# Tuning a minibinder against a Nocardioides Hpt domain

The target was an Hpt domain-containing protein from Nocardioides, possibly a single domain of it: MEAVDRAVLERLADELGDHEAVVEIVRGYLDLLPSRLDELDIDPATETGDEATRPRRLAAHTLKSGAMLLGASALAGAAEQVEHGGGSVEAVRVEARSAARDWRRWLANALARNPRHQ

The starting design was a 72-residue minibinder: SKTPREIHLDILKDSLSVIDEVIGELVPEQIEIVKRGIEEVEKYGSPEALKQVVFGVMKLEEPLDEWIVENN

Folding the sequences together gives this model.
């Protein structure tokens, strides 16, 4: 079973009228994914003057919403449980690895099917 | 059942609501810009406005301390 539903990505591209925008959105989400995962482990009370000024709840919600937008329902479910004080950060990491693999494969296929090297 | 536009807007509005609650006092003008974009999508269904909303939410989700320094 794939971690990313490609039909969700295609519907987003249709709604935006811009497949390139979805490529940029996916790339941007992948770039920020490691820092968002790290924020789930940070105790807010011990964090000062760094990237971790963002509350743990915001990081979990960010992972959930981005996953929903980009077709990773299992990742979204895991992040939602962590957002509400349950769940497992390790479960989020497992699902994020699976989604990231599928998002990277989708990006590679999108570039090959639509070579915009110009 | 919801349309793709309604689904996308629900996700983005929920994201903006949490962002506003957590950091809205730090970035009120940027929050307002995204809210106006959402209203434009709701009224006109503009793909350009929807793109602006998605990228606006993503920007607000970047590390806060870098964002605050950049905008002060």
């Amino acid at each position: 079973m794939e971690a990313v539903d490609r039909a969700v990505l295609e519907r987003l591209a249709d709604e935006l009228g811009d497949h390139e925008a979805v490529v940029e959105i996916v790339r941007g989400y992948l770039d920020l994914l490691p820092s968002r995962l790290d924020e789930l482990d940070i105790d807010p009370a011990t964090e000062t003057g760094d990237e971790a000024t963002r509350p743990r709840r915001l990081a979990a919600h960010t992972l959930k919403s981005g996953a929903m937008l980009l077709g990773a329902s299992a990742l979204a479910g895991a992040a939602e449980q962590v957002e509400h004080g349950g769940g497992s950060v390790e479960a989020v990491r497992v699902e994020a690895r699976s989604a990231a693999r599928d998002w990277r494969r989708w990006l590679a296929n999108a570039l090959a099917r639509n070579p915009r090297h110009q | 059942s919801k349309t793709p536009r309604e689904i996308h807007l629900d996700i983005l509005k929920d994201s903006l609501s949490v962002i506003d609650e957590v950091i809205g006092e730090l970035v009120p003008e940027q929050i307002e810009i995204v809210k106006r974009g959402i209203e434009e999508v709701e009224k006109y269904g503009s793909p350009e406005a929807l793109k602006q909303v998605v990228f606006g939410v993503m920007k607000l989700e970047e590390p806060l301390d870098e964002w605050i320094v950049e905008n002060n």

All structures and effects on binding were computed, not measured.

The binder rested its first and third helices on a largely helical site. From helix 1, H8 and I11 covered a patch formed by target L12, E15, S65, M68 and L69, while binder D14 and S15 hydrogen-bonded to target H61 and S65, respectively. From helix 3, V54, F55 and M58 gathered around target I25. Salt bridges joined binder E21 to target R57, binder K51 to target D18, and binder E61 to target R36.

Each round was compared with the parent, the best design up to that point.

## Round 1: E66K

E66K, in helix 3, was predicted to improve binding and was carried forward. Neither side chain made a lasting target contact, but the binder shifted its pose. Binder D65 gained a salt bridge to target R36 while approaching the like-charged target E39, binder W67 settled against target L58, and binder E21 lost its bridge to target R57. The charge reversal probably acted indirectly, by favoring this arrangement.

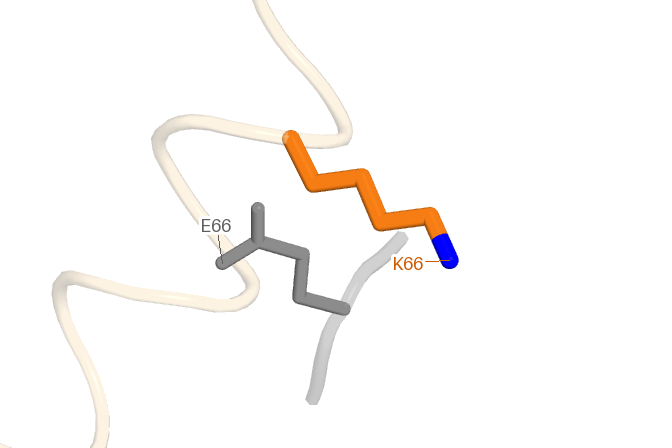
E66K with the old binder overlaid on the new pose, the old side chain gray and the new one orange; target residues, blue in close-ups, are too distant to appear here. In every panel, a dashed line is a polar contact in that particular model; some don't hold up in repeat predictions, and the text doesn't count them.

## Round 2: V54L

V54L left predicted binding about the same, so the parent stayed. In helix 3, valine touched target I25, and the longer leucine also reached target L12. There was evidently room for another carbon, though the added hydrophobic contact brought no clear benefit.

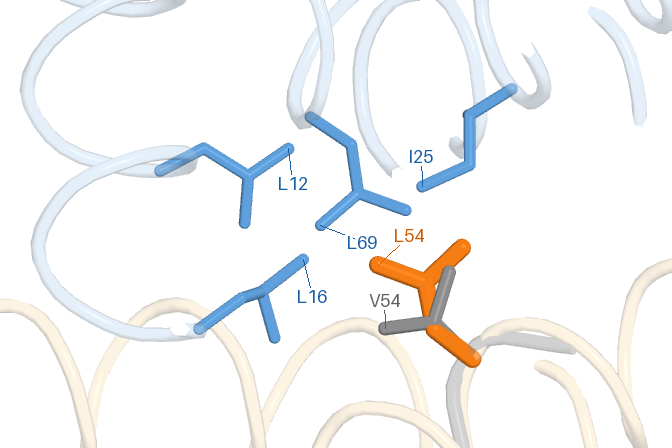
V54L among target L12, L16, I25 and L69.

## Round 3: V54S and F55L

Together, V54S and F55L in helix 3 had little effect on expected affinity and were not kept. The small, polar serine only grazed target L16 and I25, while leucine retained the phenylalanine's contacts with target E24 and I25 but not A21. Binder K51 and M58 picked up packing nearby, which may have compensated. The hydrogen bond from binder S15 to target S65 also disappeared.

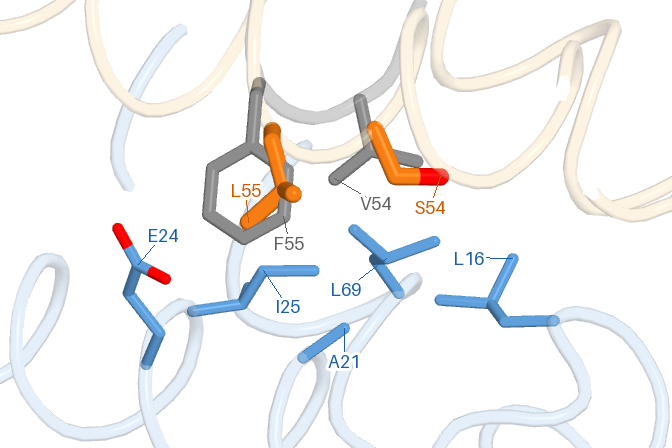
V54S and F55L beside target L16, A21, E24, I25 and L69.

## Round 4: N71A

With N71A, the modelled interaction got weaker, and the parent was retained. The asparagine, late in helix 3, had only brushed target P55, and alanine made no persistent contact. Elsewhere, binder D65, W67 and I68 lost their respective contacts with target R36, L58 and E39, while others formed with target R54 and R57. The cost may have come from reseating this end of the helix.

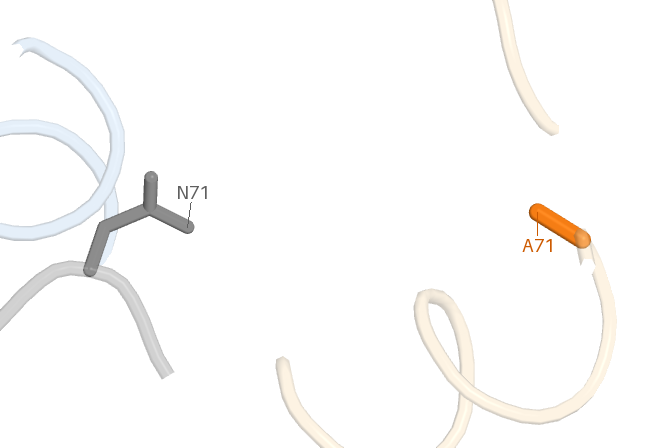
N71A with the old binder overlaid on the new pose and no target residue near enough to show.

## Round 5: V18L

V18L, in helix 1, produced no clear predicted change and was set aside. Valine lay against target H61, and leucine spanned both H61 and L58, while binder I68 slipped off target A59. As in round 2, a larger aliphatic side chain fitted without an evident advantage.

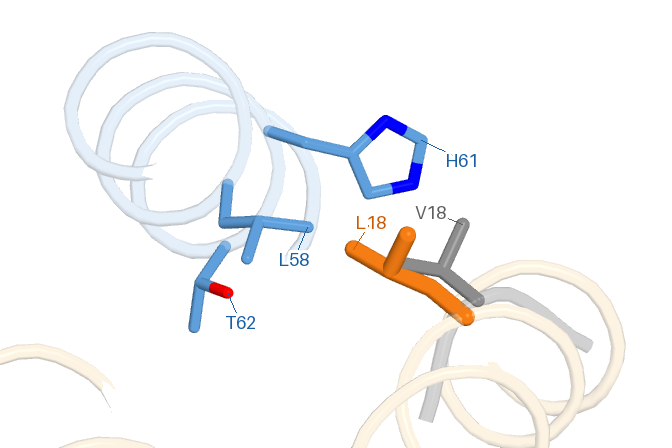
V18L next to target L58, H61 and T62.

## Round 6: R5M and N72W

The pairing of R5M and N72W was expected to reduce affinity and was dropped. In helix 1, methionine still leaned on target E15 but lacked arginine's complementary charge. At the binder's C-terminus, tryptophan kept the asparagine's contacts with target I42 and P55 and added E39 and R56. Either the lost charge or the bulky terminal ring could have been responsible, since neither substitution was tested alone.

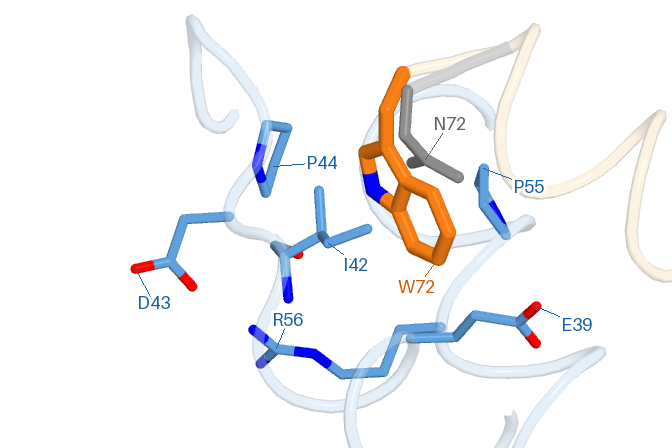
N72W with target E39, I42, D43, P44, P55 and R56.

## Round 7: D14H and P47M

D14H with P47M gave a predicted loss, leaving the parent in place. In helix 1, the aspartate's hydrogen bond to target H61 gave way to simple packing by histidine. In helix 3, methionine touched target L16 just as proline had. The missing hydrogen bond is a plausible cause, although replacing a rigid proline could also have mattered.

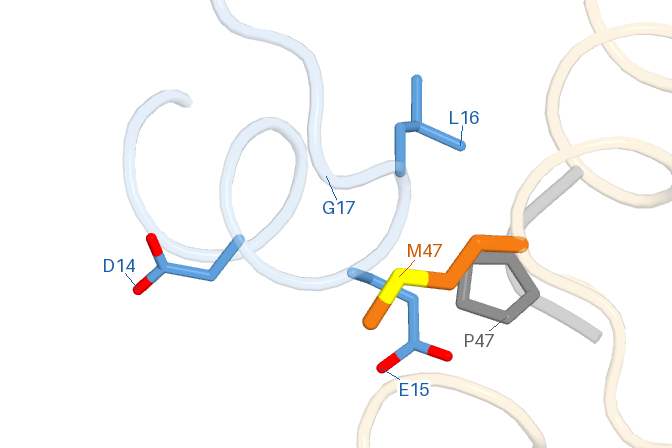
P47M near target D14, E15, L16 and G17.

## Round 8: V22A and I68R

V22A and I68R were jointly predicted to impair binding and were discarded. Alanine in helix 1 preserved the valine's contact with target L58. In helix 3, however, isoleucine had nestled among target E39, P55, L58 and A59, and arginine found no stable partner. Binder W67 and N72 also lost packing. A long, charged side chain probably suited this largely nonpolar patch poorly, though V22A may have contributed.

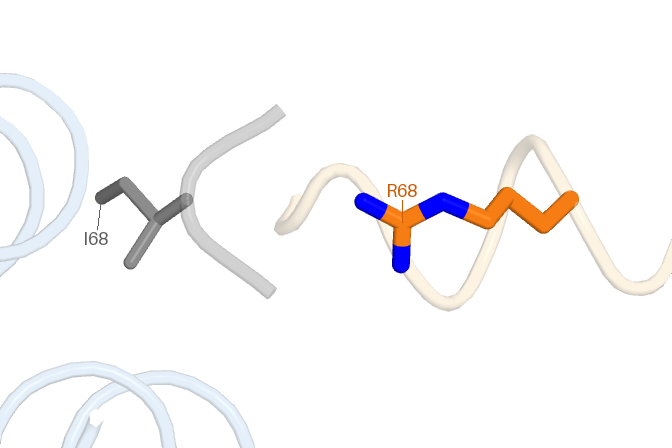
I68R with the old binder superimposed on the new pose and no target residue within drawing distance.

## Round 9: R5H and I68F

R5H plus I68F brought a large predicted loss, and the parent stood. Locally, little looked amiss: histidine added hydrogen bonds to target E15, and phenylalanine touched the same residues as isoleucine. Farther away, binder S15 lost its hydrogen bond to target S65, and binder E61 moved from target T62 to L32. These contacts do not explain the size of the effect. Every variant that altered binder R5 or I68 fared worse, but always with a second substitution present.

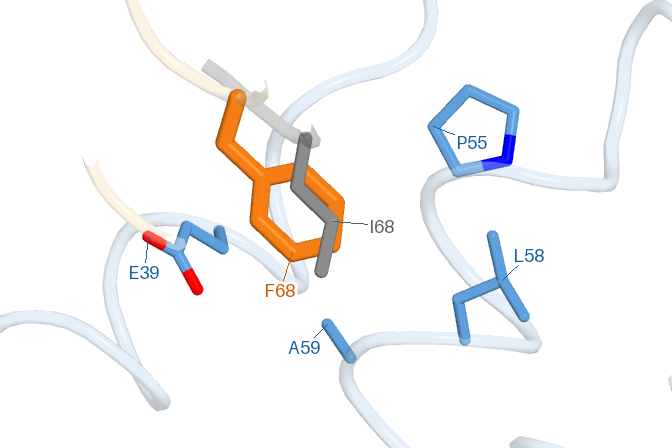
I68F against target E39, P55, L58 and A59.

## Round 10: E21D

The modelled interaction was essentially unchanged by E21D, which was not adopted. Both glutamate and the shorter aspartate merely skimmed target R54 from helix 1. With the charge preserved and so little contact at stake, side-chain length seemed unimportant.

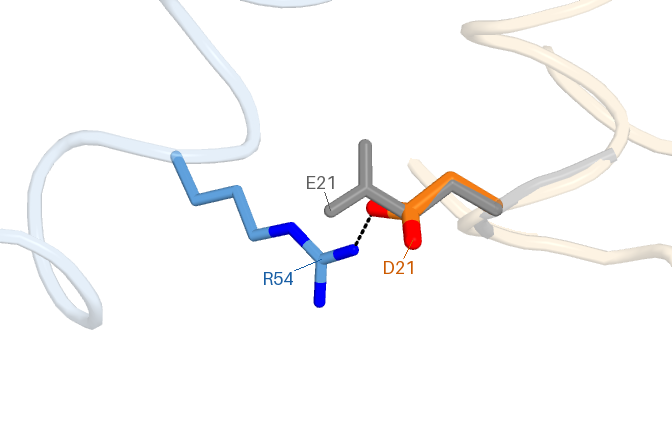
E21D beside target R54.

## Round 11: H8I and S15A

H8I and S15A, both in helix 1, were expected to enhance affinity, and this variant became the parent. Isoleucine kept the histidine's contacts with target L12 and E15 but not L69. Alanine gave up the serine's hydrogen bond to target S65, making only glancing contact there and at target H61.

Isoleucine may have suited the leucine-rich surface better, and alanine generally stabilizes helices more than serine does. An interface hydrogen bond can also be worth little, because its partners must first shed water. Neither substitution can be credited alone.

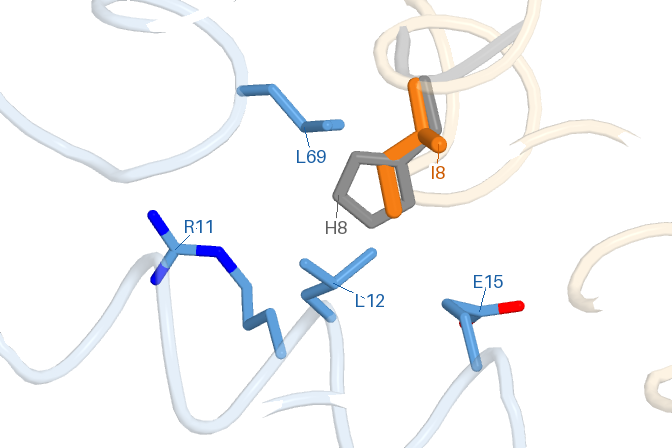
H8I among target R11, L12, E15 and L69.

## Round 12: M58P

M58P was predicted to impair binding severely and was rejected. Methionine had lain across target I25 and G28, whereas the proline variant could not be placed reliably on the target. Proline lacks the backbone amide hydrogen needed within a helix, so it probably distorted helix 3 as well as removing the methionine's packing.

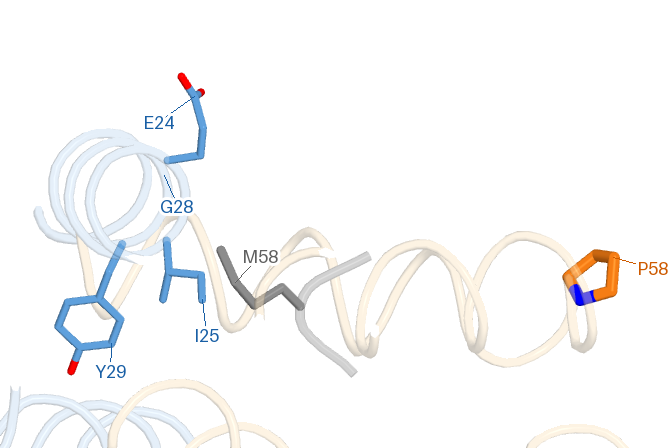
M58P overlaid on the earlier design's pose, with target E24, I25, G28 and Y29.

## Round 13: I8F and E21D

Expected affinity held level with I8F and E21D, so neither was retained. Phenylalanine extended the isoleucine's footprint on target L12 and E15 to V8, R11 and L69, while aspartate again only skimmed target R54. Since E21D alone had been neutral, the ring was probably tolerated without adding much.

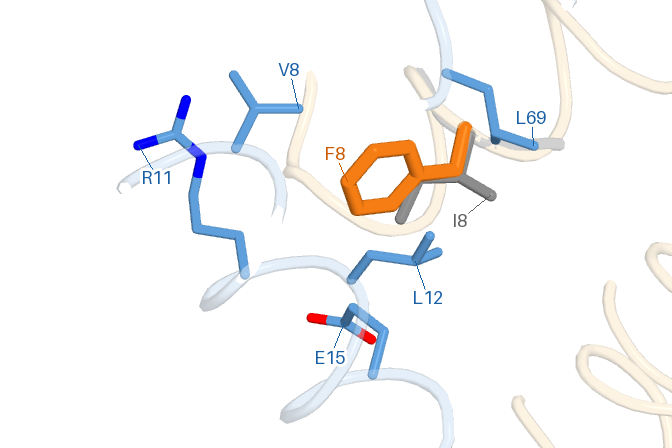
I8F with target V8, R11, L12, E15 and L69.

## Round 14: D20E and P63S

D20E in helix 1 and P63S in helix 3 yielded a predicted gain, and both entered the parent. Neither position held a sustained target contact before or after. Nearby, however, binder M58 gained packing against target Y29, binder E61 hydrogen-bonded to that tyrosine, and binder E62 met target L32, although binder W67 left target L58. Removing a proline may have let helix 3 sit more comfortably, but its effect was not separated from that of D20E.

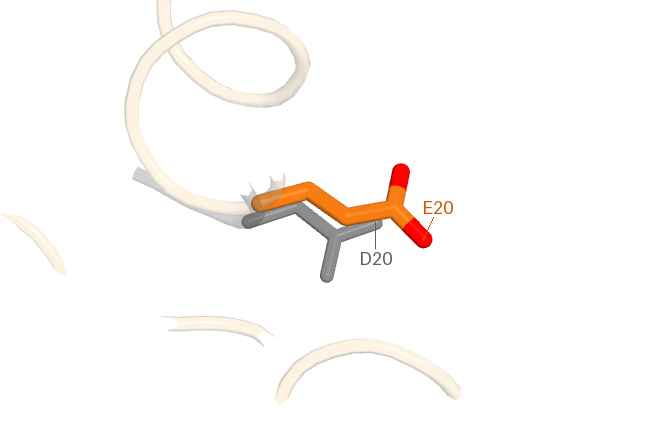
D20E, with no target residue close enough to appear.

## Round 15: A15Y and K51Y

With A15Y and K51Y, the modelled interaction got much weaker, and the parent was kept. In helix 1, tyrosine went well beyond alanine's light touch, pressing on target T62 and S65 and hydrogen-bonding to the T62 backbone. In helix 3, tyrosine retained contact with target A21 but forfeited the lysine's salt bridge to target D18. Binder E61 also traded its hydrogen bond with target Y29 for a bridge to target R36. Crowding at position 15, the lost charge pair at 51, or both could account for the result.

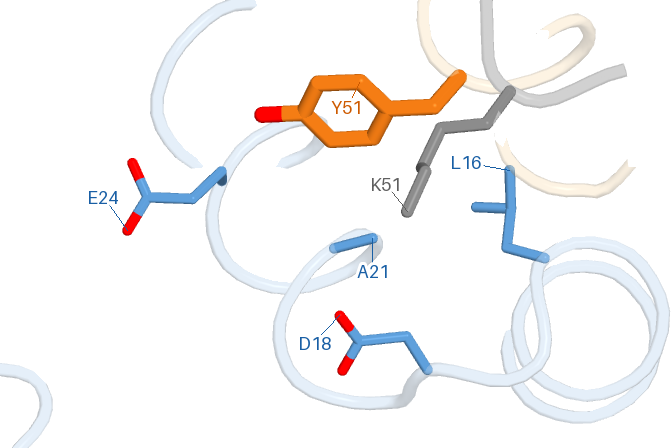
K51Y near target L16, D18, A21 and E24.

## Round 16: V22E and P47Y

V22E combined with P47Y made no appreciable difference to predicted binding and was not carried forward. In helix 1, glutamate maintained contact with target L58 and added a salt bridge to target R54. In helix 3, tyrosine spread from target L16 onto E15 and G17. The costs of desolvating and ordering these side chains may have offset the new contacts.

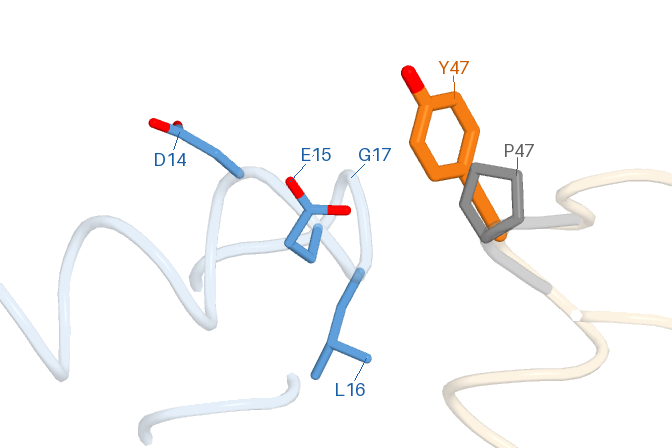
P47Y alongside target D14, E15, L16 and G17.

## The resulting design

The best design emerged from round 14 and carried H8I, S15A, D20E, P63S and E66K. It showed a large predicted gain over the start, with a confidently modelled interface.

Its sequence was: SKTPREIILDILKDALSVIEEVIGELVPEQIEIVKRGIEEVEKYGSPEALKQVVFGVMKLEESLDKWIVENN

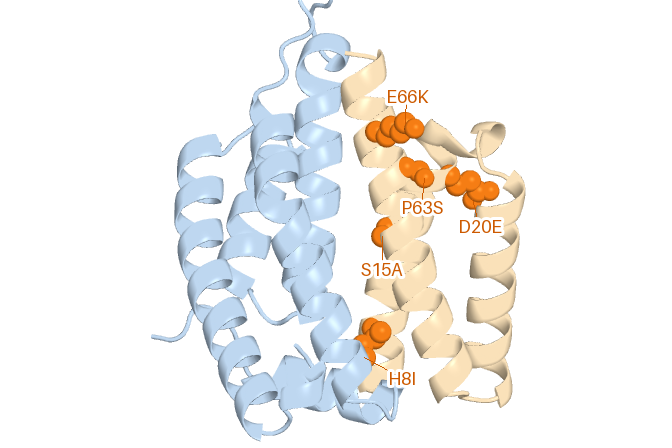
The whole final complex, with the target pale blue, the binder pale orange and the side chains that differ from the start as orange spheres.

## What this target wants from a binder

On helix 1, the predictions favored nonpolar side chains at binder positions 8 and 11, facing target L12, M68 and L69, and a small residue at binder position 15. They also supported keeping binder R5 opposite target E15 and binder D14 opposite target H61, although this evidence came from paired substitutions.

On helix 3, the favored design covered target I25 with hydrophobic V54, F55 and M58, and set the aliphatic I68 against target P55 and L58. Polar links accompanied this packing: binder K51 to target D18, binder E61 to target Y29, and binder D65 to target R36.

The predictions argued against proline at binder position 58 and alanine at 71. Less directly, they disfavored arginine or phenylalanine at 68, tyrosines at 15 and 51, and tryptophan at 72. Extra bulk at 8, 18 or 54 added contacts without a clear predicted gain. The predicted gains instead came with modest nonpolar residues on helix 1 and with substitutions outside the contact surface that appeared to reseat helix 3.